# Designing a nanobody against a Nostocales response regulator

A tyrosine stands out from a helix in the middle of this site, with leucines, an arginine and a glutamine around it. The target is a response regulator from Nostocales, possibly just one domain of it, and the binder is a nanobody, numbered sequentially along its chain. All structures here, and every gain, loss or tie, are computed estimates rather than measurements.

Target sequence: MKKQNLERPRILIADDEENYRNLLTLILDNQGWKVSQASNGKEAIEKVLSLQPDLLILDYRMPGLTGAQVYRYLQLNGINLPVVLVSSEFELQKLASSLGIVHFLNKPFDIQDLLTMIQSAYDNFLIKQ

Starting nanobody: QVQLQESGGGLVQAGGSLRLSCAASGSGFFRIKMGWYRQAPGKEREFVAGIDIVDRTEYADSVKGRFTISRDNDTVYLQMNSLKPEDTAVYYCAALVFYRDDDGAPEEYWGQGTQVTVSS

The predicted pose of the binder on its target:
């Protein structure tokens, strides 16, 4: 199904830290995104399916499924959307590469780096559609 | 290590009902999908019904409206109503799992099967 250009693009933030999700929500809303949140891996899957967001910010460490396992679930079910993987994990680049994720950031990061990464992931996905 | 045990099979007359159960044992994993397959003599194993970690269900066309899959914690059920002789098969429980602390591809596990025989 093709989305209409008149809607605000939707972003889903999947991260288990409430203050972090709320901060990102405020920032991304001011940047023109319609923001939704998930606090664990199962909720992230549920909301990707129900809301069909235009981009997913995916934390690696969450209760239950990790961000890597969430991503593999999405791949297994043919669900394709741009993903920005975030984590404080050592060797995040190696993890992202094993998943085929090209947009990733180590915590802590500069918010401008996140905004640039989000825009890159979104734009690259739209070009390939 | 995941182990799956089916129960509830048996002999039933056409039009009757059976309820299959599949108990999953073991620890350290998340069940991404659990489901039922069946194999009639001389035929290939075929998908019957599945339920995933977010409770989405899927059914083979041949059983839609007659069979219902459900889950209660570590046990998956298949309610089979309006049974037909064509439903006669060995029914296998299957699970697709992620292990905690393992970011690799999920692993597939199978039960030993339970016989369902529907007499005309």
């Amino acid at each position: 199904m093709k989305k209409q250009n008149l809607e605000r693009p939707r972003i889903l933030i999947a991260d288990d830290e409430e203050n972090y999700r709320n901060l990102l929500t405020l920032i991304l809303d001011n940047q023109g995104w319609k923001v939704s949140q998930a606090s664990n891996g199962k909720e992230a899957i549920e909301k990707v399916l129900s809301l069909q967001p235009d981009l997913l910010i995916l934390d690696y460490r969450m209760p239950g499924l990790t961000g890597a396992q969430v991503y593999r679930y999405l791949q297994l079910n043919g669900i394709n959307l741009p993903v920005v993987l975030v984590s404080s994990e050592f060797e995040l680049q190696k993890l992202a590469s094993s998943l085929g994720i090209v947009h990733f950031l180590n915590k802590p990061f500069d918010i401008q780096d996140l905004l640039t990464m989000i825009q890159s992931a979104y734009d690259n996905f739209l070009i390939k559609q | 290590q995941v182990q799956l045990q089916e129960s509830g099979g048996g002999l039933v007359q056409a039009g009757g009902s059976l309820r299959l159960s599949c108990a999953a044992s073991g620890s350290g994993f998340f069940r991404i999908k659990m489901g039922w397959y069946r194999q009639a003599p001389g035929k290939e194993r075929e998908f019957v019904a599945g339920i995933d970690i977010v409770d989405r269900t899927e059914y083979a066309d041949s059983v839609k409206g007659r069979f219902t899959i459900s889950r209660d914690n570590d046990t998956v059920y298949l309610q089979m109503n309006s049974l037909k002789p064509e439903d006669t098969a060995v029914y296998y429980c299957a699970a697709l799992v992620f292990y905690r602390d393992d970011d690799g591809a999920p692993e597939e596990y199978w039960g030993q099967g339970t016989q369902v025989t529907v007499s005309s």

In the starting model, the binder's CDR1 and CDR2 meet that tyrosine, Tyr73, while CDR3 runs across the target's Gln69 and Arg72 to Tyr60. Each trial is compared with the parent, the best design so far.

## Trial 1

Changing isoleucine 32 to leucine, arginine 56 to glutamine, phenylalanine 98 to histidine and proline 106 to leucine is strongly disfavored by the calculation. The original residues, spread over all three CDRs, touch the target's Tyr73, Leu49, Asn77, Gln69, Arg72 and Leu76. The variant cannot be placed reliably, so no one change can be blamed.

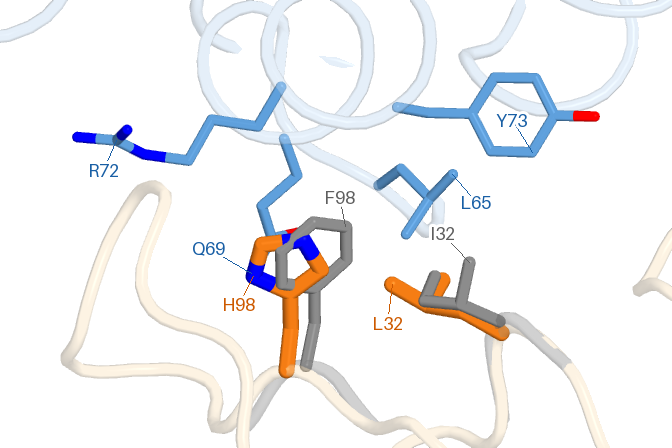
Phenylalanine 98 to histidine and isoleucine 32 to leucine, overlaid on the parent's pose near target Gln69, Arg72 and Tyr73, with old side chains gray, new ones orange and target residues blue. Dashes in these pictures mark polar contacts in a single prediction; only those that persist from model to model count as bonds in the text.

## Trial 2

With aspartate 52 to arginine and aspartate 103 to histidine, the nanobody is expected to be a much weaker binder. In the parent, Asp52 of CDR2 hydrogen-bonds to target Tyr73, and Asp103 of CDR3 to target Tyr60 and Thr66. Losing these small acceptors is a plausible cause, though the variant's position is too uncertain to tell.

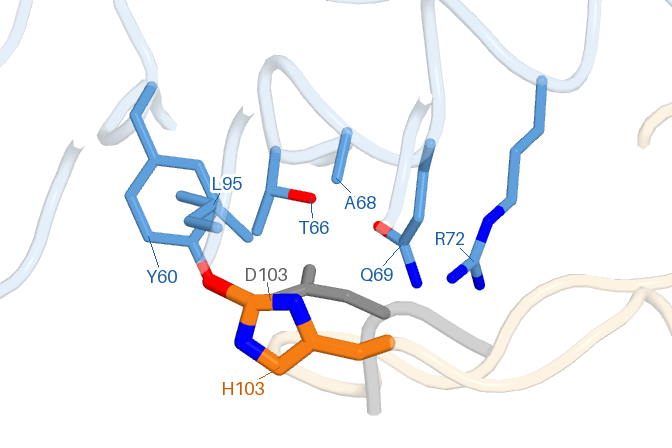
Aspartate 103 to histidine, among target Tyr60, Thr66 and Arg72.

## Trial 3

Phenylalanine 30 to threonine, arginine 31 to isoleucine, tyrosine 99 to tryptophan and glycine 104 to aspartate are together expected to help. In CDR1, Thr30 keeps the phenylalanine's contact with target Leu65 and hydrogen-bonds to the backbone of Gly64, where the ring only rested. Binder position 31 still has no steady partner, 99 keeps its backbone bond to target Gln69, and 104 still grazes Arg72.

The binder's Ile53 also gains contact with target Lys42, and its Phe98 with Leu65. Credit cannot be divided among the changes, and all four go into the new parent.

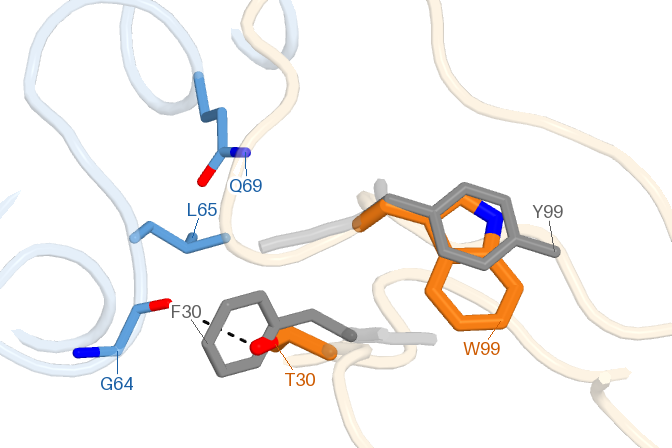
Phenylalanine 30 to threonine and tyrosine 99 to tryptophan, with target Gly64, Leu65 and Gln69.

## Trial 4

Leucine 96 to aspartate is expected to make little difference. Neither side chain at this CDR3 position engages the target steadily, which may be why a new charge is tolerated. The parent keeps leucine.

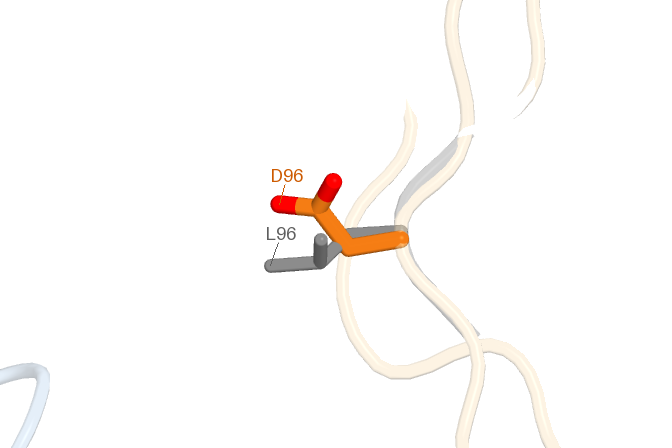
Leucine 96 to aspartate, with no target residue near enough to show.

## Trial 5

The pairing of valine 54 to lysine with arginine 100 to asparagine is expected to hurt badly. The parent's Val54, in CDR2, sits against target Ile45 and Glu46, while Arg100 of CDR3 has no lasting contact. A long, charged lysine may suit that spot near target Lys42 poorly, but no dependable pose emerges to check this.

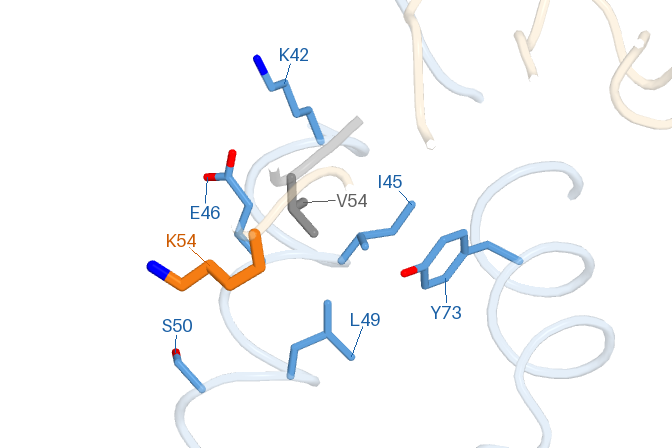
Valine 54 to lysine, beside target Lys42, Ile45 and Glu46.

## Trial 6

Isoleucine 53 to methionine is about neutral in the calculation. The longer CDR2 side chain keeps contact with target Lys42 and Tyr73 and reaches Leu65. Meanwhile, the binder's Thr30 loses its bond to Gly64 and its Val54 leaves Ile45, so gains and losses may cancel. Isoleucine stays.

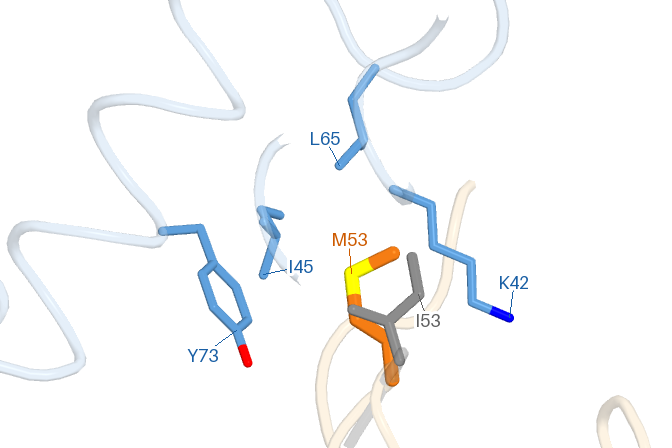
Isoleucine 53 to methionine, among target Lys42, Ile45, Leu65 and Tyr73.

## Trial 7

Isoleucine 53 to valine, valine 54 to alanine, aspartate 103 to valine and aspartate 104 to threonine give what is expected to be a far weaker binder. In CDR2, Val53 picks up target Ile45 as Ala54 loses it. In CDR3, Thr104 drifts from target Arg72, and Val103 gives up the hydrogen bonds to Tyr60, Thr66 and Arg72. That polar loss is the likeliest cost, though it is not isolated.

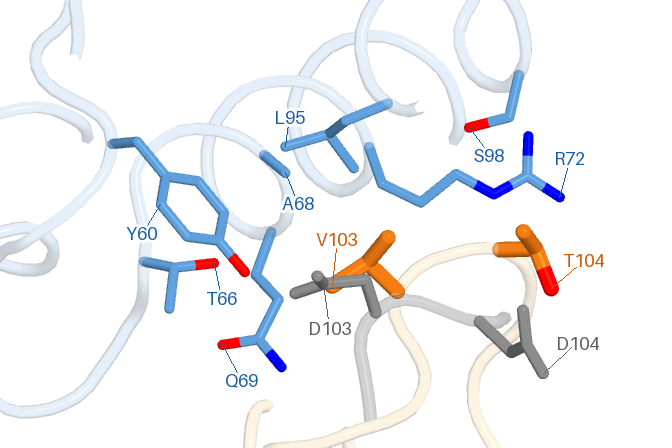
Aspartate 103 to valine and aspartate 104 to threonine, near target Tyr60, Thr66 and Arg72.

## Trial 8

On its own, phenylalanine 98 to tyrosine is heavily disfavored by the calculation. The parent's CDR3 ring lies against target Leu65, Gln69 and Arg72. Tyrosine retains only Gln69, and the binder's Ile32 loses target Tyr73. The added hydroxyl seems hard to accommodate without shifting the ring and its neighbors.

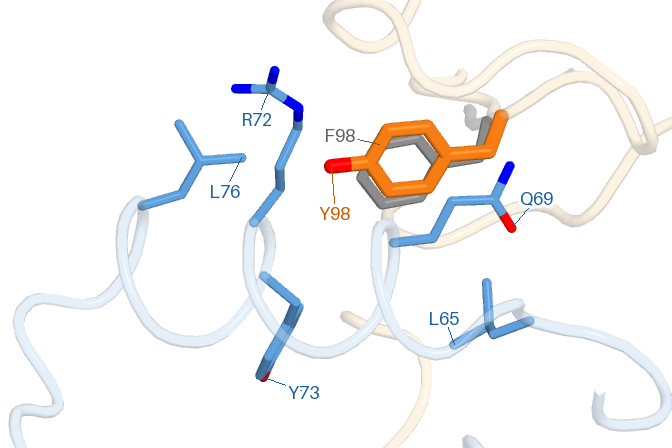
Phenylalanine 98 to tyrosine, amid target Leu65, Gln69, Arg72 and Tyr73.

## Trial 9

Combining arginine 56 to lysine, phenylalanine 98 to tyrosine, aspartate 102 to asparagine and aspartate 104 to tyrosine is expected to hurt. The binder's Lys56 leaves target Leu49, and its Tyr98 again misses Arg72. Binder contacts from Ile32 to Tyr73 and from Pro106 to Leu76 also go, while positions 102 and 104 behave as before. The contacts do not explain why the penalty is milder than for Tyr98 alone.

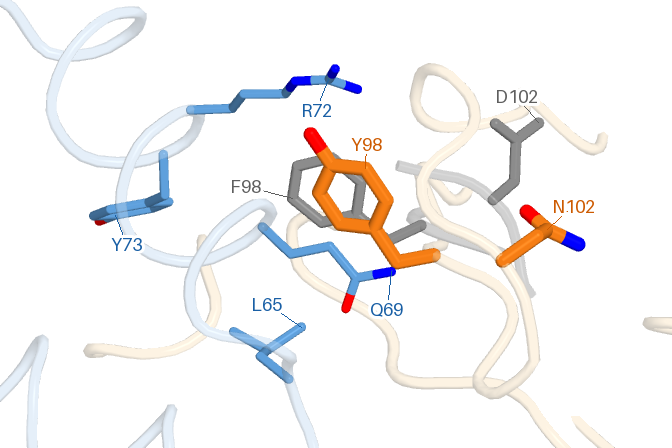
Phenylalanine 98 to tyrosine and aspartate 102 to asparagine, near target Leu65, Gln69 and Arg72.

## Trial 10

Threonine 57 to isoleucine with aspartate 102 to serine is favored by the calculation. Position 57 in CDR2 stays clear of the target, and Ser102 in CDR3 keeps the backbone bond to target Gln69. Elsewhere, the binder's Ile53 loses Tyr73, its Phe98 loses Leu65 and its Asp103 loses Thr66, so contacts do not account for the gain. Both changes carry forward.

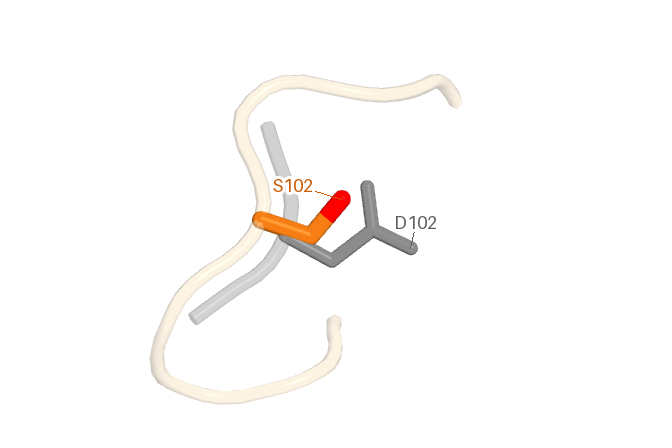
Aspartate 102 to serine, with no target residue within drawing range.

## Trial 11

Arginine 56 to alanine plus proline 106 to tryptophan is expected to hurt severely. The binder's Trp106 keeps target Leu76 and adds Arg72, but Ala56 is too short to reach Leu49. Either the lost arginine contact or the loss of proline's rigidity in CDR3 could outweigh the added packing.

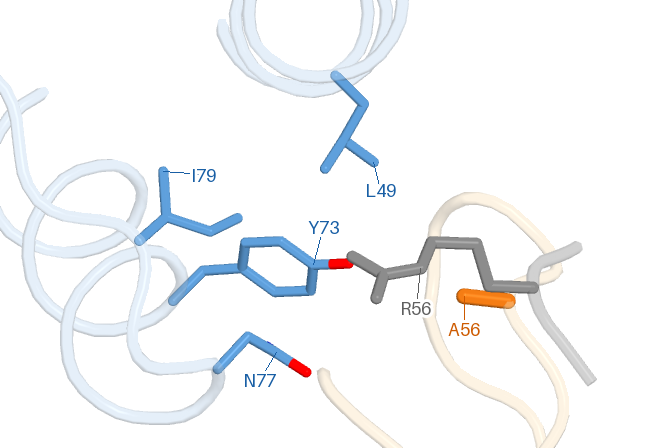
Arginine 56 to alanine, facing target Leu49, Tyr73 and Asn77.

## Trial 12

The calculation strongly disfavors isoleucine 32 to valine, isoleucine 53 to leucine, arginine 56 to glycine and phenylalanine 98 to alanine as a set. These binder positions cover target Tyr73, Lys42, Leu49, Gln69 and Arg72 in the parent. Most of the replacements are smaller and probably leave gaps, but the variant has no trustworthy placement.

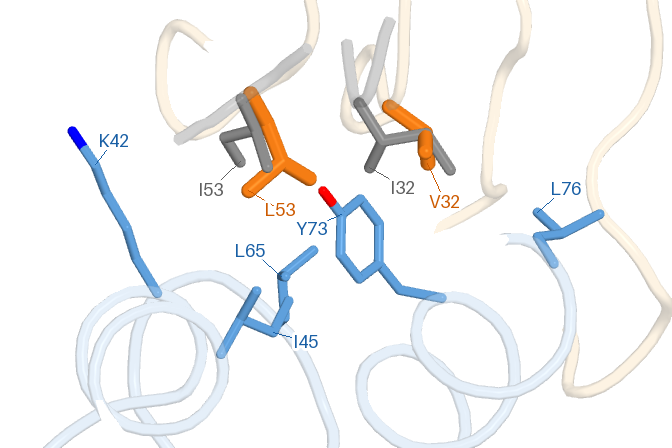
Isoleucine 53 to leucine and isoleucine 32 to valine, near target Lys42, Leu65 and Tyr73.

## Trial 13

Alanine 105 to tryptophan is expected to make a stronger binder. The CDR3 alanine only brushes target Arg72, whereas the tryptophan lies against Arg72, Gln75 and Leu76. Its broad ring likely suits this helix face by covering the leucine and the nonpolar stems of the other two side chains. This variant becomes the parent.

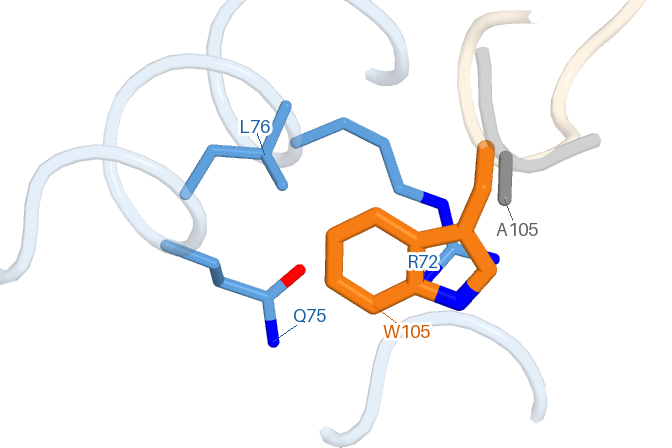
Alanine 105 to tryptophan, against target Arg72, Gln75 and Leu76.

## Trial 14

Isoleucine 53 to valine, arginine 56 to glutamate, tryptophan 99 to histidine and tryptophan 105 to leucine are jointly expected to hurt a great deal. The binder's Glu56 hardly reaches target Leu49 and lacks the arginine's bond to Asn77, while its Leu105 holds only Arg72. Both losses probably matter. Binder Val53 trades Lys42 for Tyr73, and His99 keeps the backbone bond to Gln69.

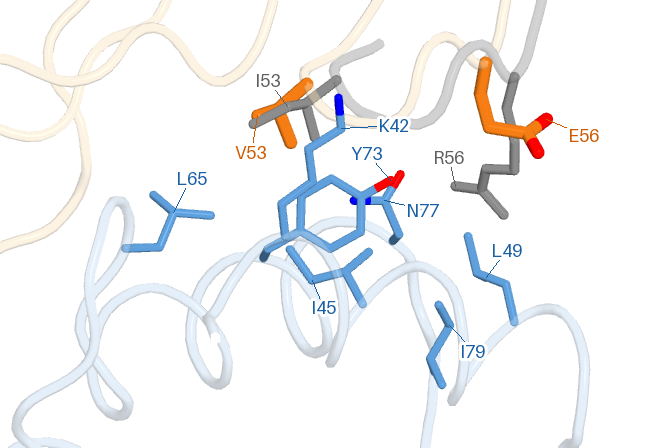
Isoleucine 53 to valine and arginine 56 to glutamate, near target Lys42, Leu49, Tyr73 and Asn77.

## Trial 15

With aspartate 103 to phenylalanine and aspartate 104 to glutamate, a weaker binder is expected. The binder's Phe103 still touches target Tyr60 and Leu95 and keeps the backbone bond to Arg72, but it loses Ala68 and the hydrogen bond to Tyr60. Glu104 remains marginal. A new salt bridge from binder Asp101 to target Arg61 apparently fails to compensate.

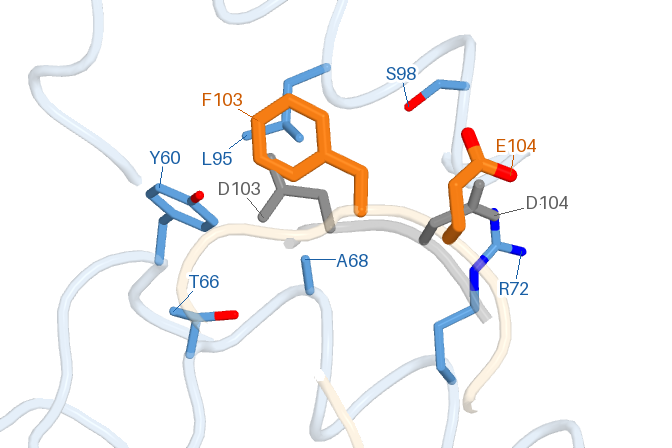
Aspartate 103 to phenylalanine and aspartate 104 to glutamate, by target Tyr60, Arg72 and Leu95.

## Trial 16

Threonine 30 to leucine, isoleucine 53 to leucine, valine 54 to isoleucine and tryptophan 105 to tyrosine are sharply disfavored by the calculation. Binder Leu30 keeps target Leu65, Leu53 swaps Lys42 for Tyr73, and Ile54 adds both of those residues. In CDR3, however, Tyr105 loses target Gln75 and Leu76, and Ser102 loses its bond to Gln69. Extra CDR2 packing seems unable to offset this.

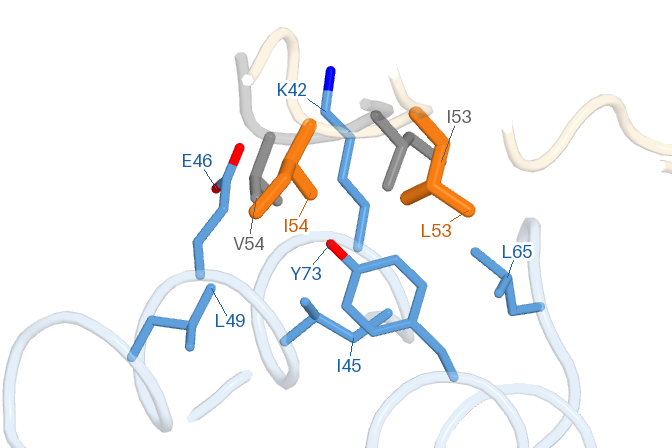
Valine 54 to isoleucine and isoleucine 53 to leucine, with target Lys42, Ile45, Glu46 and Tyr73.

## Trial 17

Threonine 30 to arginine, tryptophan 99 to phenylalanine, arginine 100 to phenylalanine and proline 106 to phenylalanine are expected to yield a much weaker binder. The modelled nanobody adopts a different pose, giving up contacts with target Leu65, Gln69 and Leu76. Its Arg30 now meets target Leu126, its Phe100 meets Asp123, and its Phe106 lies in a patch around Trp33 and Tyr122. The move obscures each change's effect at the original site.

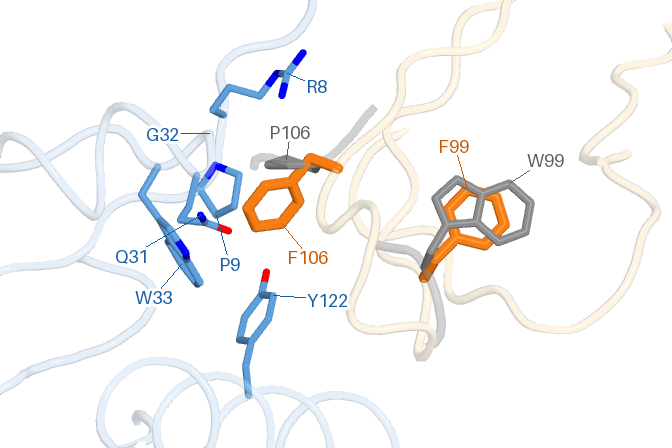
Proline 106 to phenylalanine and tryptophan 99 to phenylalanine, with the parent overlaid on the new pose near target Arg8, Trp33 and Tyr122.

## The best design

The design from trial 13, which also carries the changes from trials 3 and 10, is best overall. It has a confidently modelled interface and is expected to be a much stronger binder than the start.

Final nanobody: QVQLQESGGGLVQAGGSLRLSCAASGSGFTIIKMGWYRQAPGKEREFVAGIDIVDRIEYADSVKGRFTISRDNDTVYLQMNSLKPEDTAVYYCAALVFWRDSDDWPEEYWGQGTQVTVSS

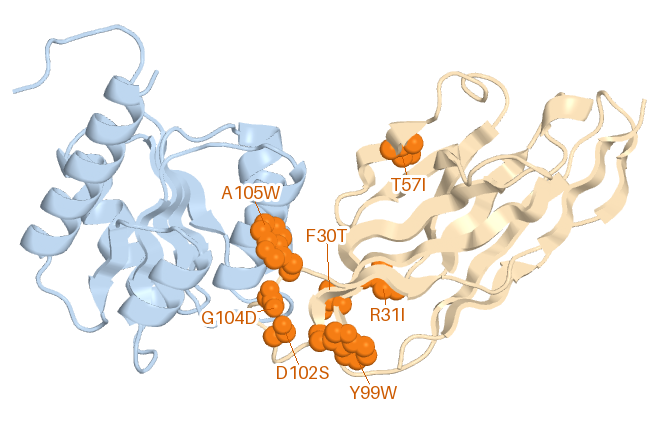
The final complex, with the target pale blue, the binder pale orange and side chains that differ from the start as orange spheres.

## What this target wants

The predictions favor large rings in CDR3 along the target helix bearing Gln69, Arg72 and Leu76. Single changes give the clearest evidence: tryptophan beats alanine at binder position 105, and phenylalanine beats tyrosine at 98. Binder positions 99 and 102 hold Gln69 through their backbones, a bond that several side chains preserve.

Combined changes more tentatively favor keeping the binder's Asp103 as an acceptor for Tyr60, Asp52 for Tyr73, Arg56 to span Leu49 and Asn77, and Pro106 against Leu76. Modest nonpolar side chains at binder positions 53 and 54 suit the target helix bearing Lys42, Ile45 and Glu46.

The predictions argue against a ring hydroxyl at 98 and, less directly, against shrinking 56 or 105, putting lysine at 54, or trading the aspartate at 103 for a nonpolar residue.